Swap by swap through a nanobody design for a response regulatory domain

The target was a response regulatory domain-containing protein from Ktedonobacteria.

Target sequence: MGKKQQIRAQQTSGNHILIVDDDPILGGLLVDIFQEESYQVLHVLSGERAQNVLQTETPMLVLLDYHLPGMNGLELAHWLRKREASRHIPIILMSADMPAAAHDERHLRTLRKPFELERILQWVAELLTA

Starting nanobody, numbered sequentially along the chain: EVQLVESGGGLVKPGGSLRLSCAASGFTISDYLMAWFRQAPGKEREFVSAISPKGDLIYARSVKGRFTISRDNAKNSLYLQMNSLRAEDTAVYYCAAYYPPDGETPSRLSAYWGQGTLVTVSS

Predicted starting complex, target first:
């Protein structure tokens, strides 16, 4: 398989936010907004795709929808916490119906829908400086 | 041909209400993230509210609790109910339609924009 662009991209991580949301358009709006704040952003549509990306990239923060196709957002959060490379990455979990177990996760904040755009921007800034 | 036509703007006293409409043609509104933005004179355009295809709602802090975004898929129209209006809400309000990116790849969206409707809140 040799050297891929994805392997080299692991070396360029910085203000990299990973958005995991199966809504391609809401994710795209969030990408636009975060890029205006000078963050680098990647959006994926499923937890499984997020797992694949996380094998070669180390984001500074994960913005994560609870309701995903296949595995849900809390399952992905648990998976992140089991890996040494990602167990400390901050997570913002978004849901209209927040499961009680979400409050047990370290470095995780829960954001109830509907939400304020400024709340997300504020929490991202806070979590990236913590 | 894609068109977004805003209407419902006007002059209103502080504390009053207006309902903005955005009639869409050339596409199915429920397939898009629909949004309202506004631009006051001499200021940059700012986000007001959005509704995603899934029905997820987003508001700017300055308008949450006072403004309500909604859509009527049968009429292919987007609405913004604006209550408790203040002088700082004075702006041209724009309807926008963000269409889907191609899979997981694009990090930026393109949008269609309406021509805007003026809202003036004055004593």
């Amino acid at each position: 398989m040799g050297k891929k662009q994805q392997i080299r991209a692991q070396q360029t991580s910085g203000n990299h936010i990973l958005i995991v949301d199966d809504d391609p358009i809401l994710g795209g709006l969030l990408v636009d907004i975060f890029q205006e704040e000078s963050y680098q952003v990647l959006h994926v549509l499923s937890g499984e795709r997020a797992q694949n990306v996380l094998q070669t990239e180390t984001p500074m923060l994960v913005l994560l929808d609870y309701h995903l196709p296949g595995m849900n957002g809390l399952e992905l959060a648990h998976w992140l916490r089991k890996r040494e490379a990602s167990r400390h990455i901050p997570i913002i979990l978004m849901s209209a119906d927040m499961p009680a177990a979400a409050h047990d996760e370290r470095h995780l904040r829960t954001l109830r829908k509907p939400f304020e755009l400024e709340r997300i921007l504020q929490w991202v800034a806070e979590l990236l400086t913590a | 041909e894609v068109q977004l036509v805003e209407s419902g703007g006007g002059l209103v006293k502080p504390g009053g209400s207006l309902r903005l409409s955005c009639a869409a043609s050339g596409f199915t509104i429920s397939d898009y993230l629909m949004a309202w933005f506004r631009q006051a004179p001499g200021k940059e355009r700012e986000f007001v509210s959005a509704i995603s295809p899934k029905g997820d709602l987003i508001y700017a802090r300055s308008v949450k609790g006072r403004f309500t975004i909604s859509r009527d898929n049968a009429k292919n129209s987007l609405y913004l109910q604006m209550n408790s209006l203040r002088a700082e809400d004075t702006a041209v309000y724009y309807c926008a339609a963000y269409y889907p990116p191609d899979g997981e790849t694009p990090s930026r969206l393109s949008a269609y924009w309406g021509q805007g409707t003026l809202v003036t809140v004055s004593s």

All structures and binding outcomes described here were computed predictions, not measurements.

Trial 1. When the swaps Ser52 to Arg in CDR2 and Tyr98 to Ser in CDR3 were put into the binder, predicted affinity for the target fell. Ser52 had hydrogen-bonded to the target's Asp23, and Tyr98 had rested against its Leu29. The variant could not be placed reliably, so its contacts were unknown. Arginine may have been too long for the space despite the nearby acid, or serine may have left Leu29 uncovered. The starting design remained the running best.

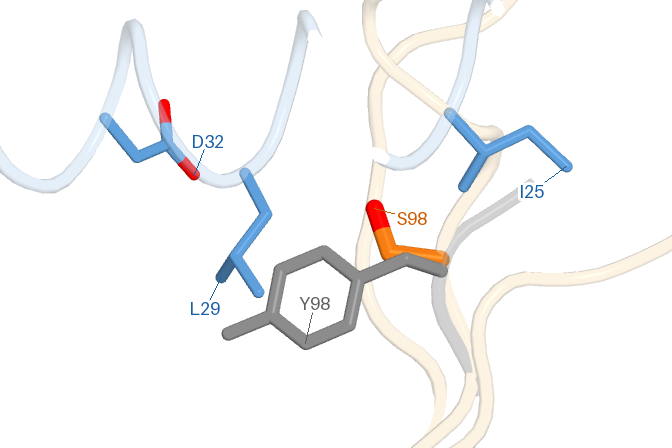
Tyr98 to Ser, overlaid on the earlier design's pose, with the old side chain in gray, the new one in orange and target residues Ile25, Leu29 and Asp32 in blue. In every panel, a dashed line is a polar contact in that particular model; only those that persist from model to model count as bonds in the text.

Trial 2. Under Leu33 to Tyr in CDR1 and Glu104 to Asp in CDR3, the binder's computed affinity moved downward. Leu33 had nestled against a hydrophobic patch on a target helix, formed by Ile25, Leu26 and Leu29, while Glu104 had made a salt bridge with the target's Arg49. No dependable binding geometry emerged. Tyrosine's larger, polar-tipped ring might have crowded the patch, and aspartate offered the same charge with less reach, but their effects could not be separated. Both swaps were dropped.

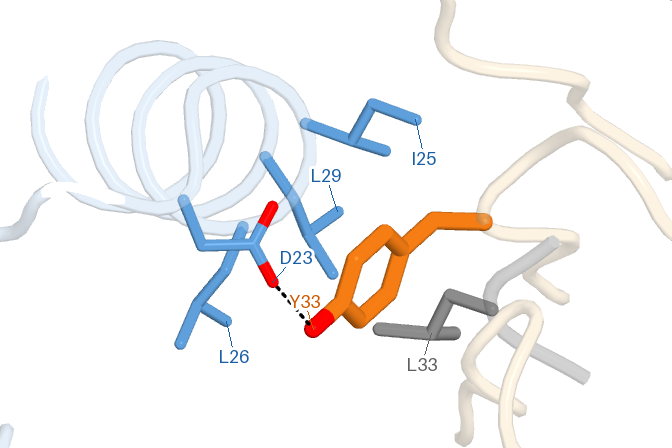
Leu33 to Tyr beside target residues Asp23, Ile25, Leu26 and Leu29.

Trial 3. The variant with Asp31 to Arg in CDR1 and Leu109 to Ile in CDR3 was expected to bind about as tightly as the running best. Binder position 31 only grazed the target's Ile25 with either charge, which suggested a peripheral site. Ile109 still met the target's Gly28, but lacked leucine's contact with Leu29 and its backbone hydrogen bond to Asp32. Those losses brought no evident net cost, and neither swap was kept.

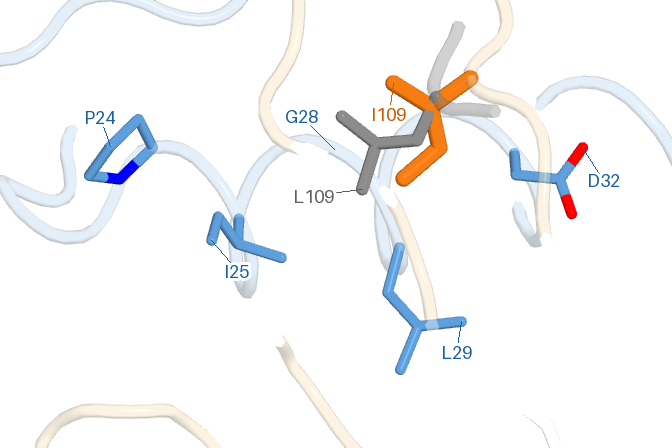
Leu109 to Ile near target residues Ile25, Gly28, Leu29 and Asp32.

Trial 4. Should Ser107 to Asn and Arg108 to Tyr be made in CDR3, the prediction said, recognition of the target would continue essentially unaltered. Ser107 had skimmed the target's Val31, Asp32 and Gln35, and Arg108 had just reached Asp32. The binder shifted, bringing Asn107 against Ile7 and Tyr108 against Lys4, near the target's N terminus. The new contacts gave no apparent advantage, so the running best stood.

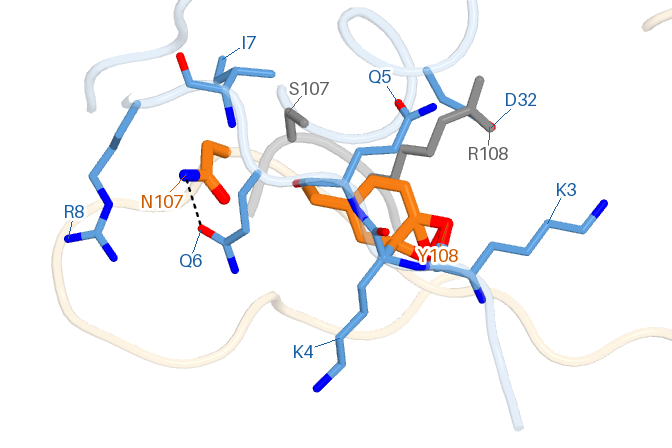
Ser107 to Asn and Arg108 to Tyr, with target residues Lys3 through Arg8 and Asp32.

Trial 5. When Thr105 to Ile was put into the binder's CDR3, modelled affinity held. Neither side chain kept a steady contact with the target, so the more hydrophobic isoleucine presumably had no target surface to bury itself against. The running best was unchanged.

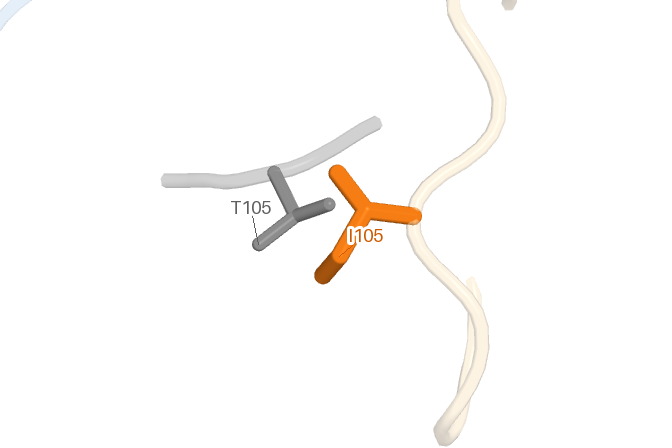
Thr105 to Ile, with the old binder overlaid on the new pose and no target residue near enough to draw.

Trial 6. Under Leu33 to Phe in CDR1 and Ser52 to Lys in CDR2, predicted affinity declined. Leu33 had covered the target's hydrophobic patch and Ser52 had bonded to its Asp23, but the variant found no convincing placement. Phenylalanine preserved hydrophobicity, and lysine could in principle pair with an aspartate. Both were larger than the residues they replaced, however, making crowding at either site a plausible cause. Neither was retained.

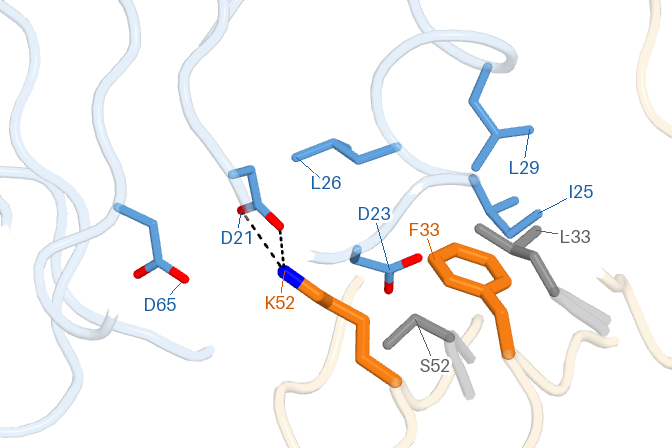
Leu33 to Phe and Ser52 to Lys among target residues Asp21, Asp23, Ile25, Leu26, Leu29 and Asp65.

Trial 7. One would have expected the variant with Asp56 to Trp in CDR2 and Glu104 to Tyr in CDR3 to bind more weakly than the running best. Asp56 had touched the target's Leu26 and formed a salt bridge with Lys113, although it also lay near the like-charged Asp23. The swaps removed the charges needed for that bridge and for Glu104's bridge to the target's Arg49. With the modelled complex uncertain, lost charge pairing and tryptophan's bulk were only candidate explanations. The variant was set aside.

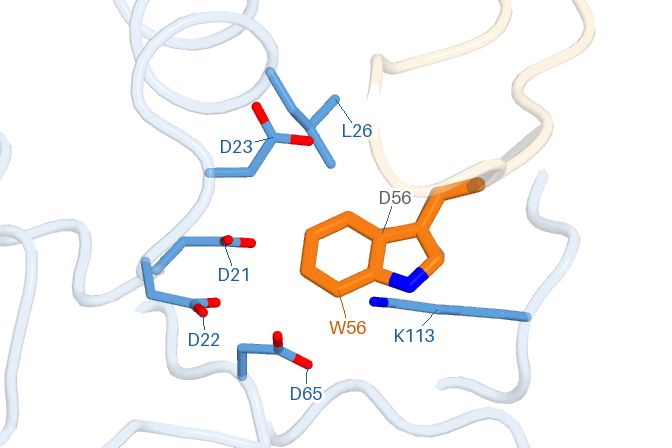
Asp56 to Trp, overlaid on the earlier design's pose, near target residues Asp23, Leu26, Asp65 and Lys113.

Trial 8. With Pro53 to Ala made in CDR2 and Glu104 to Phe in CDR3, recognition of the target was predicted to improve greatly. Pro53 had leaned on the target's Ile25, whereas Ala53 merely brushed Asp23. Phe104 gave up the salt bridge to the target's Arg49 and found no lasting partner. Elsewhere, the binder's Asp56 no longer sat near the target's Asp23, and its Ile58 lost contact with the target's Leu26. Removing proline's backbone constraint may have let CDR2 settle with less repulsion, but the contacts did not explain so large a gain, and neither swap was tested alone. Both entered the new running best.

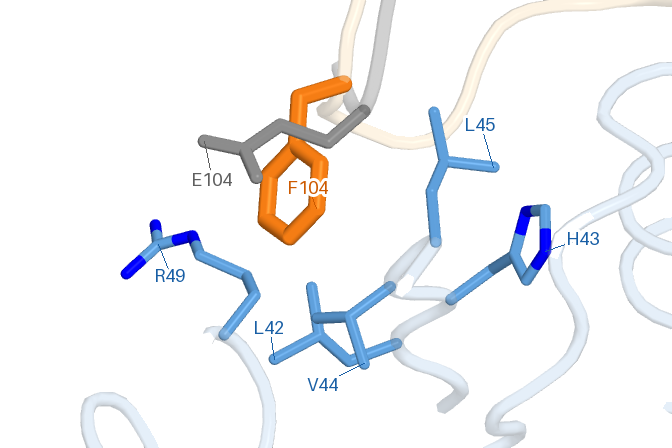
Glu104 to Phe with target residues Leu42 through Leu45 and Arg49.

Trial 9. When Tyr59 to Val was put into the binder's CDR2, computed affinity fell. Val59 kept the backbone-to-backbone hydrogen bonds with the target's Phe115 and Leu117 and added a contact with Glu116. The binder also shifted, and its Ile58 regained the target's Leu26. These contacts did not account for the decline, though the aromatic ring may have helped hold a favorable orientation. Tyr59 stayed.

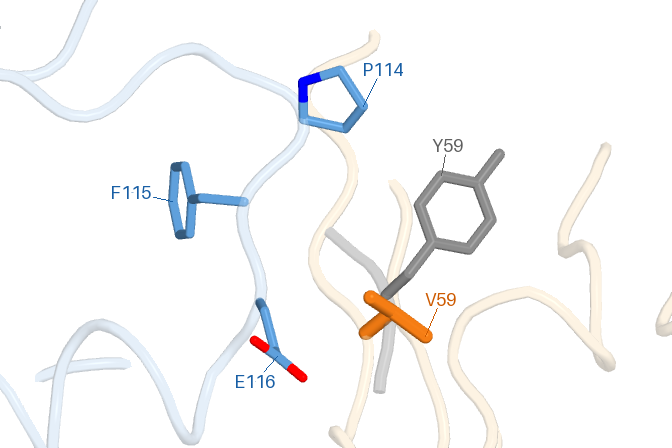
Tyr59 to Val alongside target residues Pro114, Phe115 and Glu116.

Trial 10. Under Leu57 to Ile in CDR2 and Arg108 to Asn in CDR3, the binder's modelled affinity moved downward. Leu57 had shared a backbone hydrogen bond with the target's Phe115, while Ile57 lay against Pro114 instead. Asn108 lost arginine's faint contacts with the target's Asp32 and Gln35. Isoleucine branches next to the backbone and might have disturbed the pairing there, although either swap could have been responsible. Both were discarded.

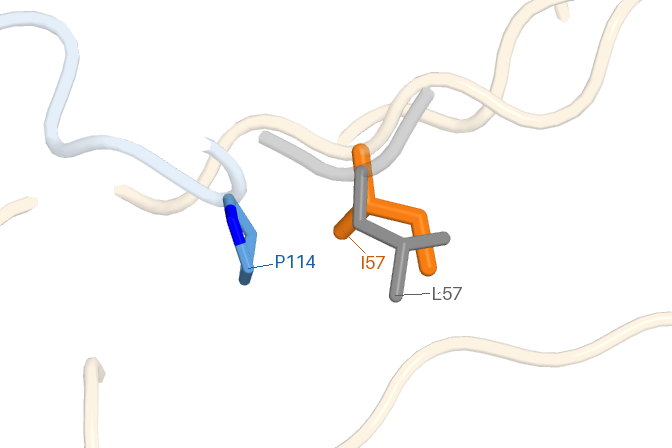
Leu57 to Ile next to the target's Pro114.

Trial 11. The variant with Leu57 to Arg in CDR2 was expected to bind more tightly than the running best. Arg57 made only glancing contact with the target's Pro114 and Phe115, and leucine's backbone bond to Phe115 was not seen in this model. The contacts therefore left the gain unexplained, though a flexible, charged side chain may have suited a partly exposed site. This variant became the running best.

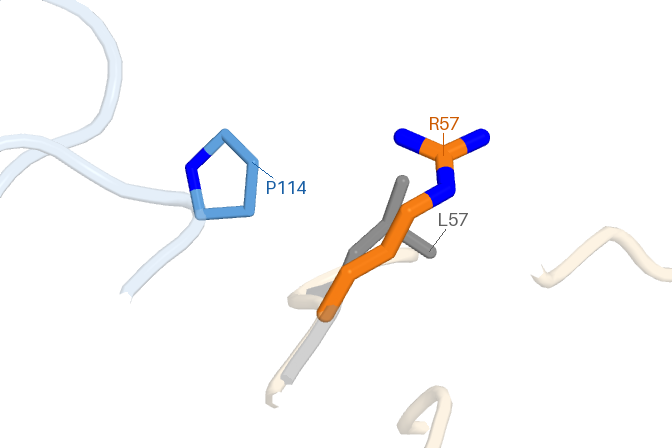
Leu57 to Arg next to the target's Pro114.

Trial 12. Should Ser52 to Lys in CDR2 and Tyr98 to Leu in CDR3 be made, the prediction indicated, recognition would deteriorate sharply. Ser52 by now only lightly touched the target's Asp23, while Tyr98 still covered its Leu29. The variant had no trustworthy bound arrangement. Once again a long, positive residue at binder position 52 accompanied a loss, which suggested limited room, but each such swap had come with a second change. The running best was kept.

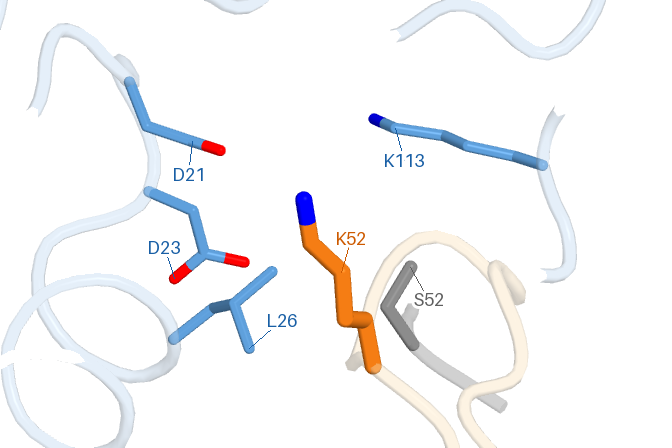
Ser52 to Lys among target residues Asp21, Asp23, Leu26 and Lys113.

Trial 13. When Asp56 to Thr in CDR2 and Thr105 to Ile in CDR3 were put into the binder, predicted affinity rose. Asp56 had bridged to the target's Lys113 but now lay near another target acid, Asp65. Thr56 kept contact with Lys113, exchanged the salt bridge for a hydrogen bond, and reached the target's Leu26. Binder position 105 still had no steady partner, and its swap had been neutral on the starting design, so Thr56 was the likelier contributor. It plausibly relieved repulsion while supplying a hydroxyl and a methyl group, without the bulk of the earlier tryptophan. Both swaps were carried forward.

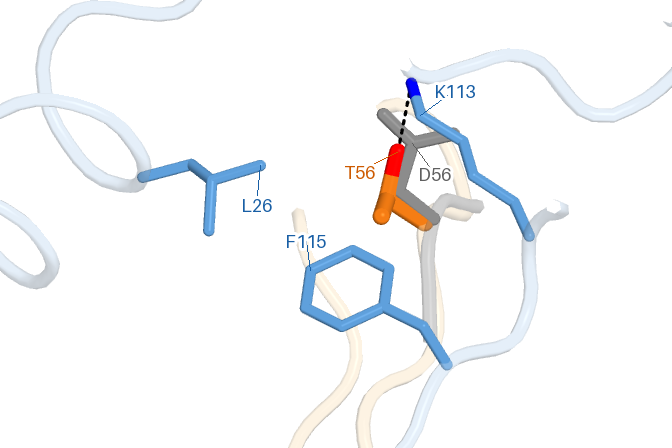
Asp56 to Thr with target residues Leu26, Lys113 and Phe115.

Trial 14. Under Tyr59 to Phe in CDR2, computed affinity hardly moved. Phe59 preserved the contact with the target's Pro114 and the backbone bonds to Phe115 and Leu117, and also pressed against Phe115 and Glu116. Meanwhile, the binder's Lys64 lost touch with Phe115. Taken with the valine result, this suggested that the ring mattered more than its hydroxyl. The running best retained tyrosine.

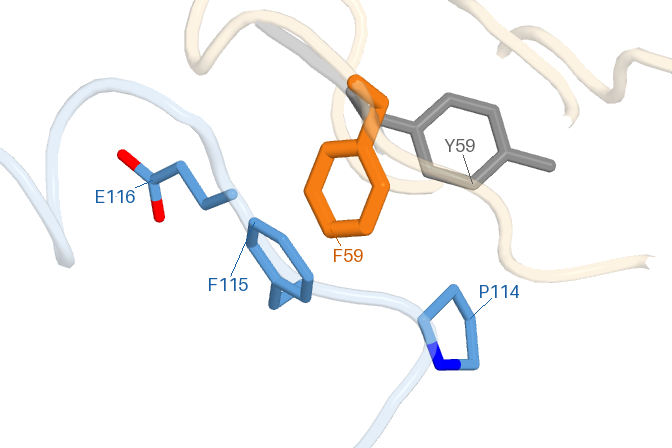
Tyr59 to Phe alongside target residues Pro114, Phe115 and Glu116.

Trial 15. One would have expected the variant with Tyr32 to Asn and Leu33 to Ile, both in CDR1, to bind far more weakly than the running best. Tyr32 had scarcely reached the target's Ile25, whereas Leu33 had fitted against Ile25, Leu26 and Leu29. The new complex was too uncertain to interpret. The patch may have required leucine's particular shape, or Tyr32 may have supported the binder's loop. Neither swap was adopted.

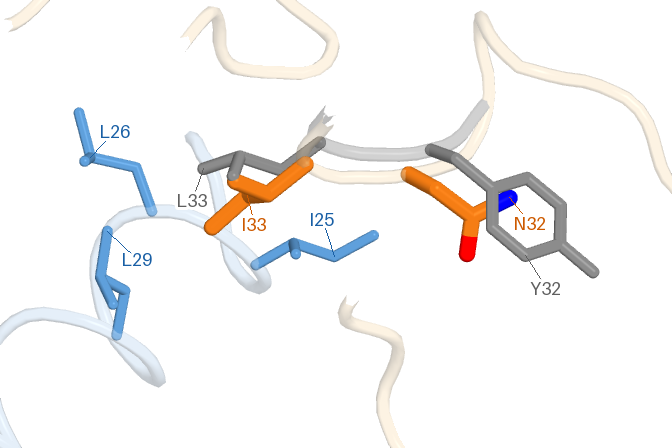
Tyr32 to Asn and Leu33 to Ile facing target residues Ile25, Leu26 and Leu29.

The overall best design came from trial 13 and was predicted to bind far better than the start. It carried Pro53 to Ala, Asp56 to Thr, Leu57 to Arg, Glu104 to Phe and Thr105 to Ile.

Final sequence: EVQLVESGGGLVKPGGSLRLSCAASGFTISDYLMAWFRQAPGKEREFVSAISAKGTRIYARSVKGRFTISRDNAKNSLYLQMNSLRAEDTAVYYCAAYYPPDGFIPSRLSAYWGQGTLVTVSS

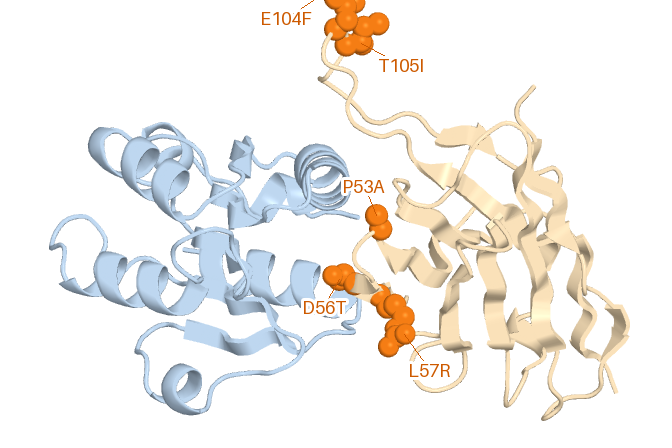
The whole final complex, with the target pale blue, the binder pale orange and side chains that differ from the start as orange spheres.

The predictions favored a binder that engaged two parts of this target, both seen in the confidently modelled final interface. The first was the helical patch of Ile25, Leu26 and Leu29, which took hydrophobic cover from the binder's Leu33, Tyr98, Pro100 and Leu109. Nearby, the favored binder residues were compact and uncharged: Ser52, Ala53 and Thr56, the last hydrogen-bonding to the target's Lys113. At the edges, the binder's positive Lys54 and Arg108 paired with the target's Asp22 and Glu36, respectively.

The second was the target's stretch from Pro114 to Glu118, which paired with the backbone of the binder's Arg57 and Tyr59. The binder's Phe47 and Ile58 covered the target's Leu117, while framework residues Arg61 and Lys64 lay against its Glu116. Here the predictions favored arginine over leucine at binder position 57 and an aromatic ring at 59.

They argued against valine at binder position 59 and, less directly because the swaps came in pairs, against replacing Leu33 or Tyr98, or placing a long positive side chain at 52, tryptophan at 56 or isoleucine at 57. They did not require the starting salt bridges at 56 and 104, since the favored design had uncharged residues at both.